# Edits to a helical minibinder against mitochondrial 10 kDa heat shock protein

The target is the mitochondrial 10 kDa heat shock protein.

Target sequence: MAGQAFRKFLPLFDRVLVERSAAETVTKGGIMLPEKSQGKVLQATVVAVGSGGKGKGGEIQPVSVKVGDKVLLPEYGGTKVVLDDKDYFLFRDGDILGKYVD

Starting design, the first reference: SERDLDEALALFIQVQFRLMKMMEEGKDEEELRIVRRLIRRLERLLRKLRREGEFVEEVEEVMERVEELKEILEELANQ

Structure prediction before any mutation:
Amino acid sequence: MAGQAFRKFLPLFDRVLVERSAAETVTKGGIMLPEKSQGKVLQATVVAVGSGGKGKGGEIQPVSVKVGDKVLLPEYGGTKVVLDDKDYFLFRDGDILGKYVD
Amino acid sequence: SERDLDEALALFIQVQFRLMKMMEEGKDEEELRIVRRLIRRLERLLRKLRREGEFVEEVEEVMERVEELKEILEELANQ
């Protein structure tokens, strides 16, 4: 069934699709943060990952994150993708600053 | 340029997503029109990259994947 294949759409290569946290103006505990401080480093959740990029020896290097991971992104960069009127961003795996681990 | 590849990959995701929605929710003539426009823009970018000789393997793989999506588009359009 062709419809089933698209329920798990994947970015190509080493790209990672993320949903940025809304520019939350509240902290843990409900206190508002200045917008200026929120724009320097962005948190996002990984919603889809590519199969990986081609390594130096020709092998595929998997991306460093997985669906559901919380990641830190540079203030600039990424390519905006609008899906169902929601904003997502496509980043190269190598441009992701880091990920939170539990 | 790498920016052109990034834009092409972003367009590919948008096409994929819209086709998936139509397969699940039923076709919509406005959505078909939008998808066709996105595919044309995507193909223009891919041809530009091919002419420039940049990202040759990636461009060819994306072109093959676009042809698969176009087949799905045609199936939806004929329903």

Structures and rankings alike come from computation: each one records how a prediction model sees the interface, and none is a laboratory measurement.

## Mutant 1: p.Ala10Tyr and p.Phe17Met

Both edits fall on the binder's first helix. In the reference, Ala10 packs against target Thr79, and Phe17 against target Phe9, Leu83 and Asp84. The mutant is far inferior by the score. The model no longer places the binder with confidence, so new contacts cannot be read. Tyrosine's bulk at 10 may be to blame, but the loss of the ring at 17 is not separated from it.

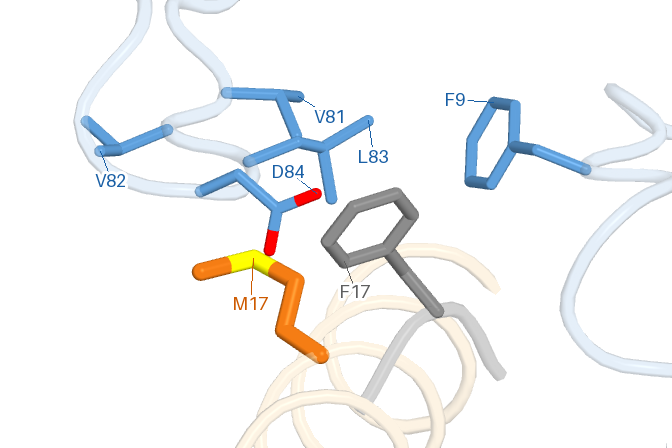
Close-up of p.Phe17Met with the old side chain in gray, the new one in orange and target residues Phe9, Val81, Val82, Leu83 and Asp84 in blue. In every panel, a dashed line is a polar contact in that particular model; the text goes by what most predictions agree on, which may be fewer bonds.

## Mutant 2: p.Asp6Glu, p.Met20Arg and p.Glu58Asp

Asp6, on helix 1, forms salt bridges with target Arg15 and Arg92. Met20, further along that helix, packs on target Phe6 and Phe9, while Glu58 on helix 3 lies against target Phe13. With all three edits, the modelled interface is about level with the reference, which stays. Glu6 keeps only the Arg15 bridge, Arg20 merely grazes Phe9, and Asp58 still covers Phe13. Val62 gains packing on target Leu12 as Glu2 loses its packing on Arg92, so small gains and losses may cancel.

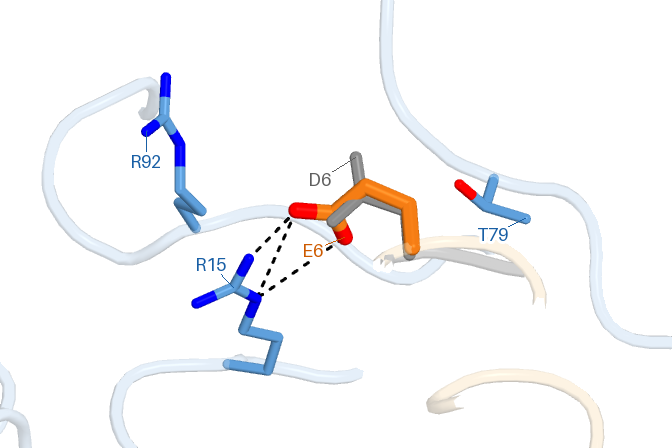
Close-up of p.Asp6Glu beside target residues Arg15, Thr79 and Arg92.

## Mutant 3: p.Glu2Gln, p.Leu9Met and p.Gln16Met

All three positions are on helix 1. Glu2 packs on target Arg92 and forms a salt bridge with it; Leu9 packs on target Leu12, Phe13 and Arg15; Gln16 packs on target Phe9. This mutant ranks lower than the reference. Gln2 replaces the salt bridge with a hydrogen bond to Arg92, while Met9 and Met16 keep their predecessors' partners. Contacts this similar do not explain the drop.

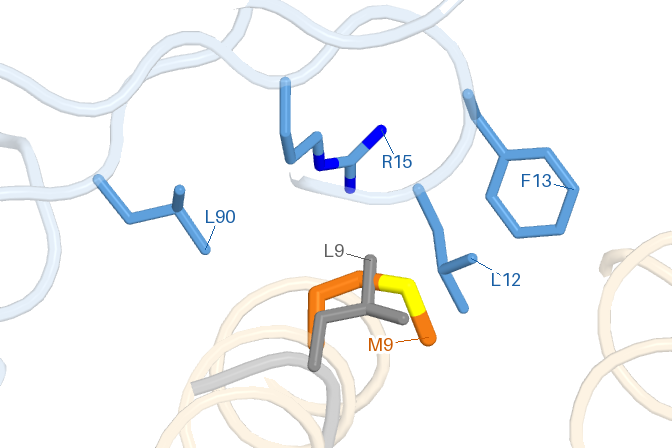
Close-up of p.Leu9Met beside target residues Leu12, Phe13, Arg15 and Leu90.

## Mutant 4: p.Ala10Leu and p.Gln16Gly

Ala10 again starts out packed on target Thr79, and Gln16 on target Phe9. By the score, the pair is far inferior to the reference. Leu10 reaches both Thr79 and Val81, whereas Gly16 hardly meets Phe9. Since position 10 gains contact yet the ranking collapses, crowding there is a plausible cause, though glycine at 16 could contribute.

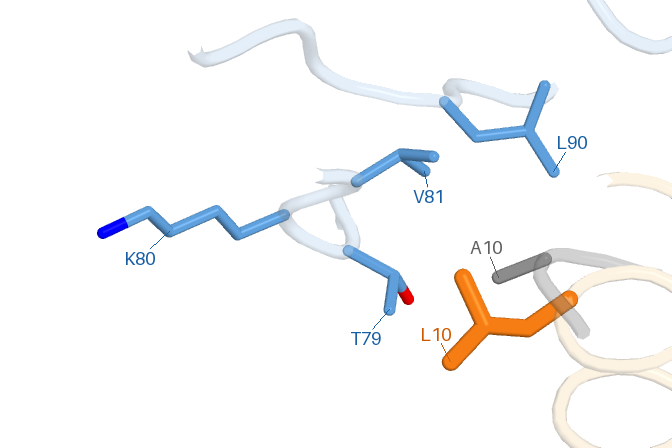
Close-up of p.Ala10Leu beside target residues Thr79, Lys80, Val81 and Leu90.

## Mutant 5: p.Glu2Met and p.Glu31Arg

Glu2 packs on and salt-bridges target Arg92. Glu31, on helix 2, has no steady target contact. Here the modelled interface improves, and both edits carry forward into a new reference. Met2 still packs on Arg92 without the salt bridge, and Arg31 touches nothing steadily. Elsewhere, Leu19 gains packing on target Phe6 and Asp6 loses its bridge to Arg92. The contacts do not show which edit helps, but the charge at position 2 is evidently dispensable in this pairing.

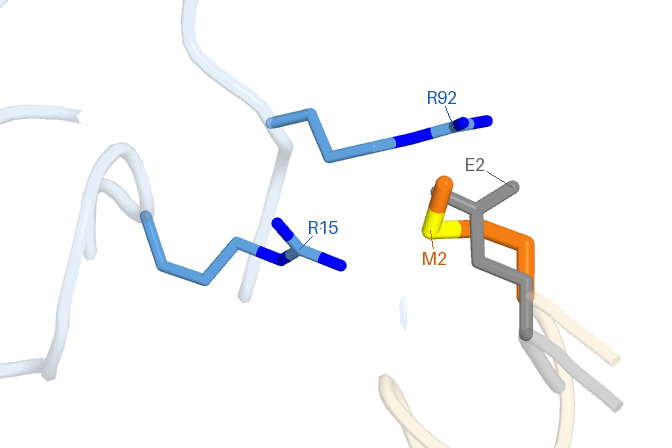
Close-up of p.Glu2Met beside target residues Arg15 and Arg92.

## Mutant 6: p.Leu5Phe, p.Met23Gln and p.Glu64Arg

Leu5 on helix 1 only brushes target Arg15; Met23 on the same helix and Glu64 on helix 3 have no steady target contact. The score hardly separates this mutant from the reference, which is retained. Phe5 now packs on target Phe13, but Leu19 and Met20 both lose Phe6. The new aromatic contact may simply be offset by those losses.

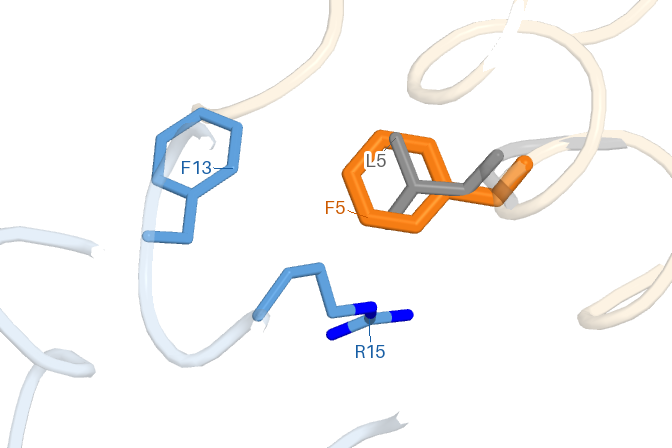
Close-up of p.Leu5Phe beside target residues Phe13 and Arg15.

## Mutant 7: p.Glu57Trp, p.Glu61Tyr and p.Val62Phe

These edits put three aromatic residues on helix 3. Glu57 sits loosely near target Lys54, while Glu61 and Val62 pack on target Phe13. The result is a near tie, and the reference stands. Trp57 packs on Phe13 and Lys54, Tyr61 on Phe13, and Phe62 on Leu12 and Phe13. Ile13 also reaches target Leu17, Arg65 packs on Leu12, and the Gln16 side chain hydrogen-bonds to the backbone of target Leu10. Phe13 already has partners here, which may be why more aromatic surface adds little.

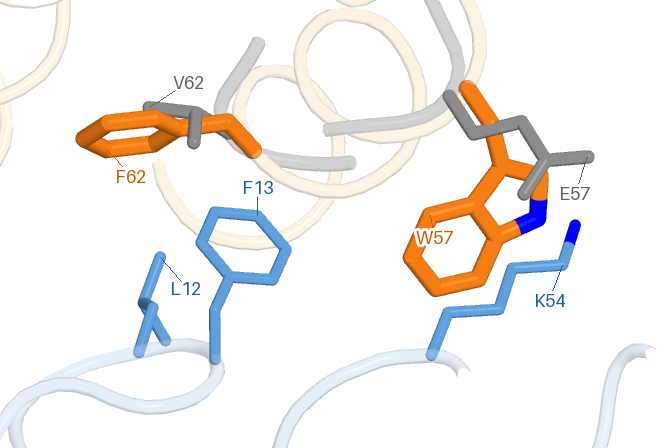
Close-up of p.Val62Phe and p.Glu57Trp beside target residues Leu12, Phe13 and Lys54.

## Mutant 8: p.Ile13Val, p.Glu24Lys and p.Val62Leu

Ile13, on helix 1, packs on target Pro11, Leu83 and Leu90. Glu24 has no steady target contact, and Val62 packs on Phe13. Together the edits rank lower than the reference. Val13 has only light contact with Pro11, Leu17, Val81 and Leu90, and Leu62 trades Phe13 for Leu12. Lys24 stays without a partner, while Gln16 gains its hydrogen bond to the Leu10 backbone. Valine's smaller side chain probably fills the greasy site less well, though the other edits may matter.

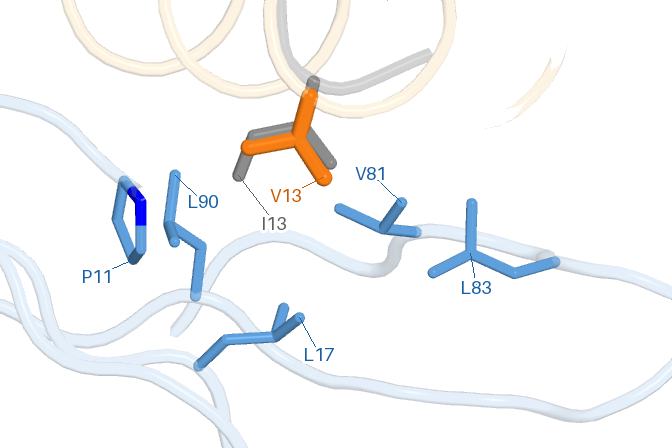
Close-up of p.Ile13Val beside target residues Pro11, Leu17, Val81, Leu83 and Leu90.

## Mutant 9: p.Asp6Glu, p.Glu24Lys and p.Glu61Arg

Asp6 now bridges target Arg15 alone, Glu24 has no steady partner, and Glu61 packs on Phe13. The mutant is inferior by the score. Glu6 only skims Arg15, Thr79 and Arg92. Arg61 still packs on Phe13 but brings a positive charge close to target Lys54, a likely source of repulsion. Lys24 remains unpartnered and Met2 loses Arg92, despite new contacts from Ile13 to Phe9, Met23 to Ala2 and Gln16 to the Leu10 backbone.

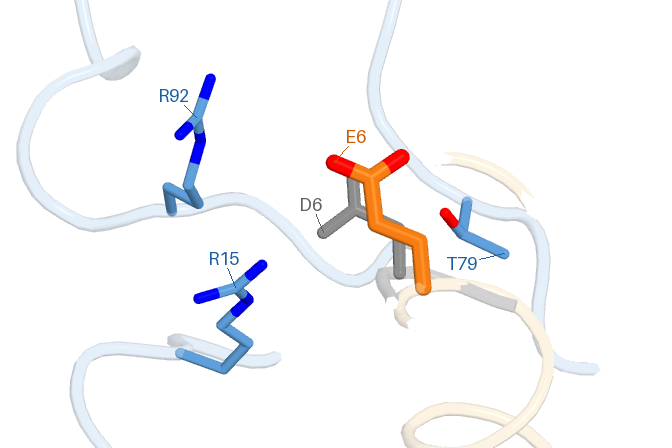
Close-up of p.Asp6Glu beside target residues Arg15, Thr79 and Arg92.

## Mutant 10: p.Ala10Leu and p.Met23Phe

Ala10 packs on target Thr79, and Met23 has no steady target contact. The modelled interface deteriorates greatly. Leu10 packs on Val81 instead of Thr79, Phe23 finds Phe6, Arg65 reaches Leu12, and Gln16 hydrogen-bonds to the Leu10 backbone. As in mutant 4, leucine at 10 goes with a steep fall despite added contacts, consistent with too little room there.

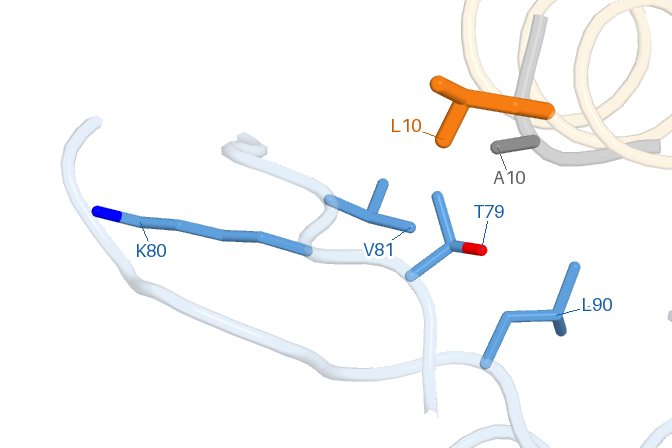
Close-up of p.Ala10Leu beside target residues Thr79, Lys80, Val81 and Leu90.

## Mutant 11: p.Glu7Gln, p.Gln14Met and p.Arg18Asn

On helix 1, Gln14 lightly touches target Val81 and Leu83, while Glu7 and Arg18 make no steady target contact. The trio ranks higher, and all three edits join the new reference. Met14 packs on Val81, Gln7 grazes Thr79, and Asn18 remains free. Ile13 gains Phe9, and Arg31 takes over from Lys21 the salt bridge to target Asp84. A nonpolar side chain suits Val81, so Met14 is a reasonable but unisolated contributor.

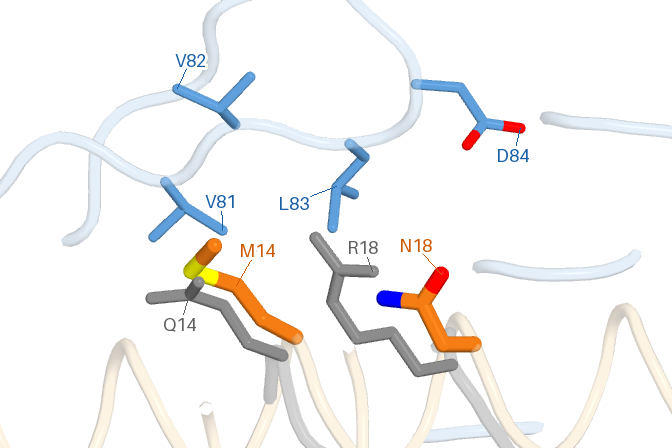
Close-up of p.Gln14Met and p.Arg18Asn beside target residues Val81, Val82, Leu83 and Asp84.

## Mutant 12: p.Leu9Tyr, p.Phe17Ala and p.Arg31Asn

Leu9 packs on target Leu12, Phe13 and Arg15; Phe17 on Phe9, Leu83 and Asp84; Arg31 salt-bridges Asp84. The mutant is far inferior by the score. Tyr9 loses Leu12, Ala17 keeps only Leu83, and Asn31 has no steady partner. Phe12 shifts from Leu12 to Pro11, Ile13 exchanges Phe9 and Pro11 for Leu12, and the Gln16 side chain hydrogen-bonds to the Phe6 backbone. Alanine is too small to replace phenylalanine's contacts, a likely part of the damage.

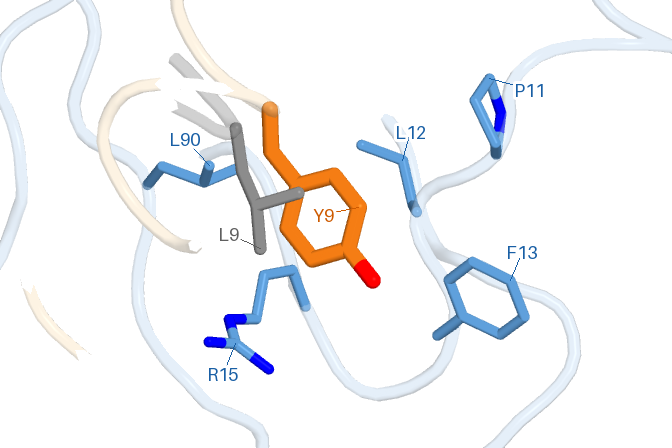
Close-up of p.Leu9Tyr beside target residues Pro11, Leu12, Phe13, Arg15 and Leu90.

## Mutant 13: p.Glu30Arg and p.Glu74Gln

Glu30 on helix 2 and Glu74 on helix 3 both lack steady target contacts. The score is essentially unchanged, and the reference remains. Arg30 and Gln74 make no steady contacts either, which fits the flat result.

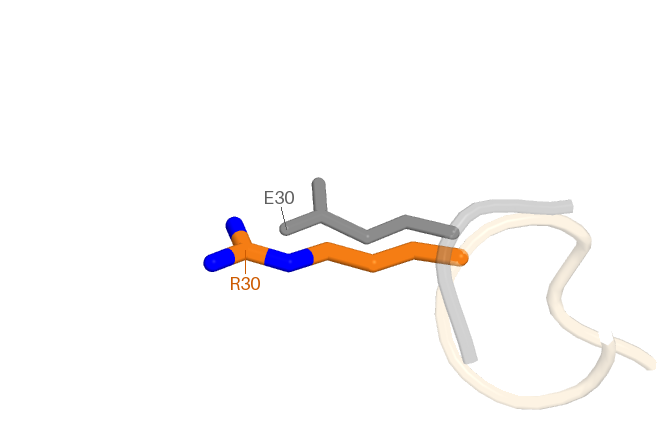
Close-up of p.Glu30Arg, with no target residue close enough to be drawn.

## Mutant 14: p.Asp6Asn and p.Lys21Leu

Asp6 salt-bridges target Arg15, and Lys21 is only marginally in touch with target Asp84. The two versions rank about equally, so the reference is kept. Asn6 holds Arg15 through a hydrogen bond, and Leu21 stays at the edge of Asp84. A polar group at 6 may be enough to preserve the link to Arg15.

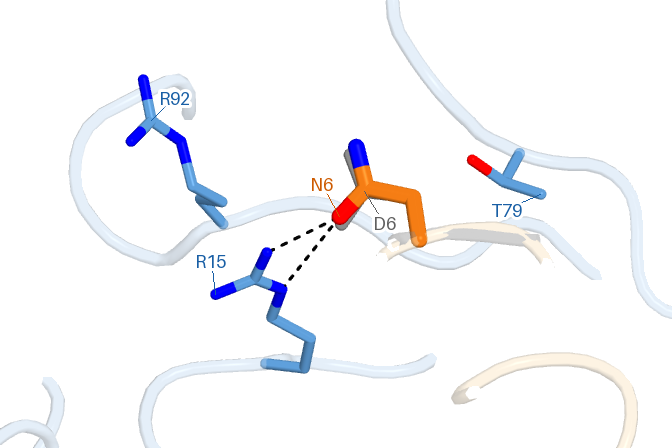
Close-up of p.Asp6Asn beside target residues Arg15, Thr79 and Arg92.

## Mutant 15: p.Phe17Met, p.Asn18Arg and p.Arg31Lys

Phe17 packs on target Phe9, Leu83 and Asp84, Asn18 is unpartnered, and Arg31 salt-bridges Asp84. The mutant ranks far lower. Met17 packs on Phe9, Leu83 and Tyr88; Arg18 grazes Val82 and Leu83; Lys31 loses the bridge, which Lys21 picks up. Ala10 packs on Thr79, but Ile13 loses Phe9. Methionine lacks the aromatic ring, a possible reason given how much other contact survives.

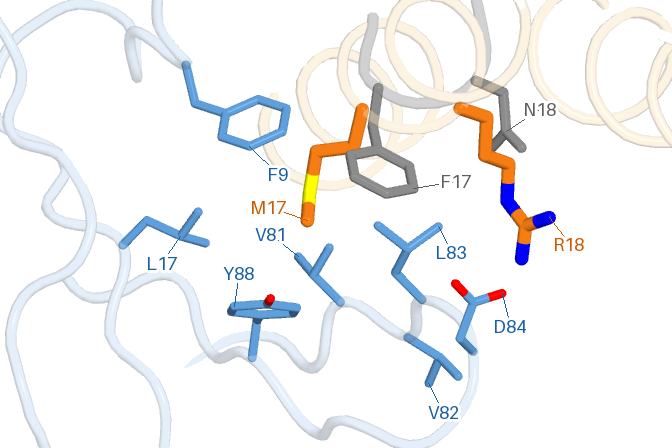
Close-up of p.Phe17Met and p.Asn18Arg beside target residues Phe9, Leu17, Val81, Val82, Leu83, Asp84 and Tyr88.

## Mutant 16: p.Ala10Phe and p.Glu57Trp

Ala10 lightly touches target Thr79, Lys80, Val81 and Leu90, and Glu57 salt-bridges target Lys54. Together, the edits make the modelled interface far worse. Phe10 packs on Thr79 and Val81, and Trp57 on Phe13, Lys54 and Ile60. Ile13 loses Pro11, and the bridge to Asp84 passes from Arg31 to Lys21. Trp57 came through mutant 7 without a clear penalty, so bulk at 10 is the likelier problem.

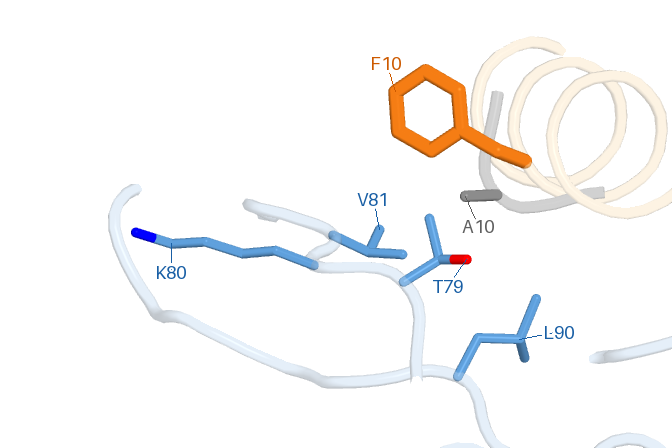
Close-up of p.Ala10Phe beside target residues Thr79, Lys80, Val81 and Leu90.

## Mutant 17: p.Phe17Leu, p.Asn18Glu and p.Glu24Lys

Phe17 has the same three target partners as before, Phe9, Leu83 and Asp84; Asn18 and Glu24 have none that are steady. This combination is far inferior to the reference. Leu17 keeps Phe9 and Leu83 but loses Asp84, while Glu18 and Lys24 stay unpartnered. Lys21 bridges Asp84, Met23 packs on Gly3, and Arg65 on Leu12. Leucine is greasy but not aromatic, so the missing ring is again a plausible cause.

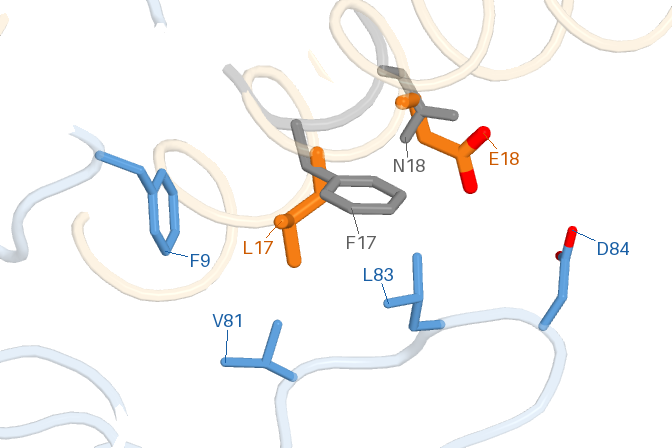
Close-up of p.Phe17Leu and p.Asn18Glu beside target residues Phe9, Val81, Leu83 and Asp84.

## The overall best design

The best design is the reference set by mutant 11. It carries p.Glu2Met, p.Glu7Gln, p.Gln14Met, p.Arg18Asn and p.Glu31Arg, and ranks far higher than the starting design, with a confidently predicted interface.

Final design: SMRDLDQALALFIMVQFNLMKMMEEGKDEERLRIVRRLIRRLERLLRKLRREGEFVEEVEEVMERVEELKEILEELANQ

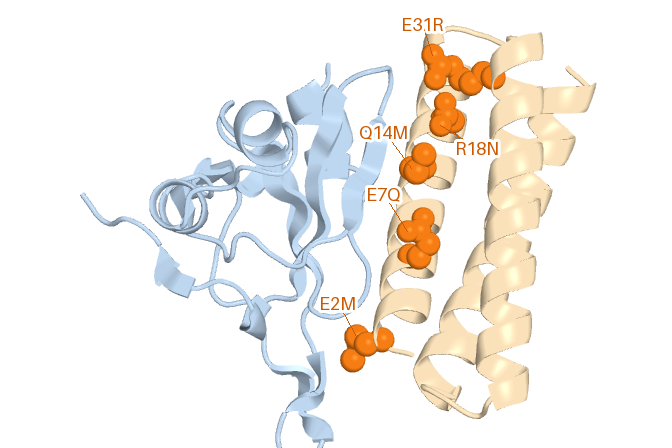
The whole final complex, with the target in pale blue, the binder in pale orange and the side chains that differ from the start as orange spheres.

## What this target wants from a binder

The predictions favor a first helix that is mostly nonpolar where it faces the target. Position 10 should stay small: tyrosine, leucine and phenylalanine all accompany large losses, even when they gain contacts. Position 17 should stay phenylalanine, packed on target Phe9, Leu83 and Asp84; methionine, leucine and alanine all appear in far inferior mutants. Every one of these edits came with others, so the pattern is stronger than any single case.

Leucine at 9 and isoleucine at 13 are the safest choices for the greasy surface around target Leu12, Phe13, Pro11 and Leu90, although their replacements were never tested alone. Methionine at 14, against Val81, and at 2, against Arg92, belongs to the improved designs, again without isolated proof.

Polar contacts play a supporting role. Position 6 needs a polar group that reaches Arg15: aspartate does so, asparagine appears to suffice, and glutamate gives mixed results. Arg31 can pair with Asp84, but Lys21 can also fill that role.

On helix 3, Glu58, Glu61 and Val62 cover Phe13, and Glu57 can pair with Lys54. Extra aromatic residues there bring no clear gain, and a positive charge at 61, near Lys54, is best avoided. Lysine at 24 appears only in inferior mutants, but its companions leave its own effect unresolved.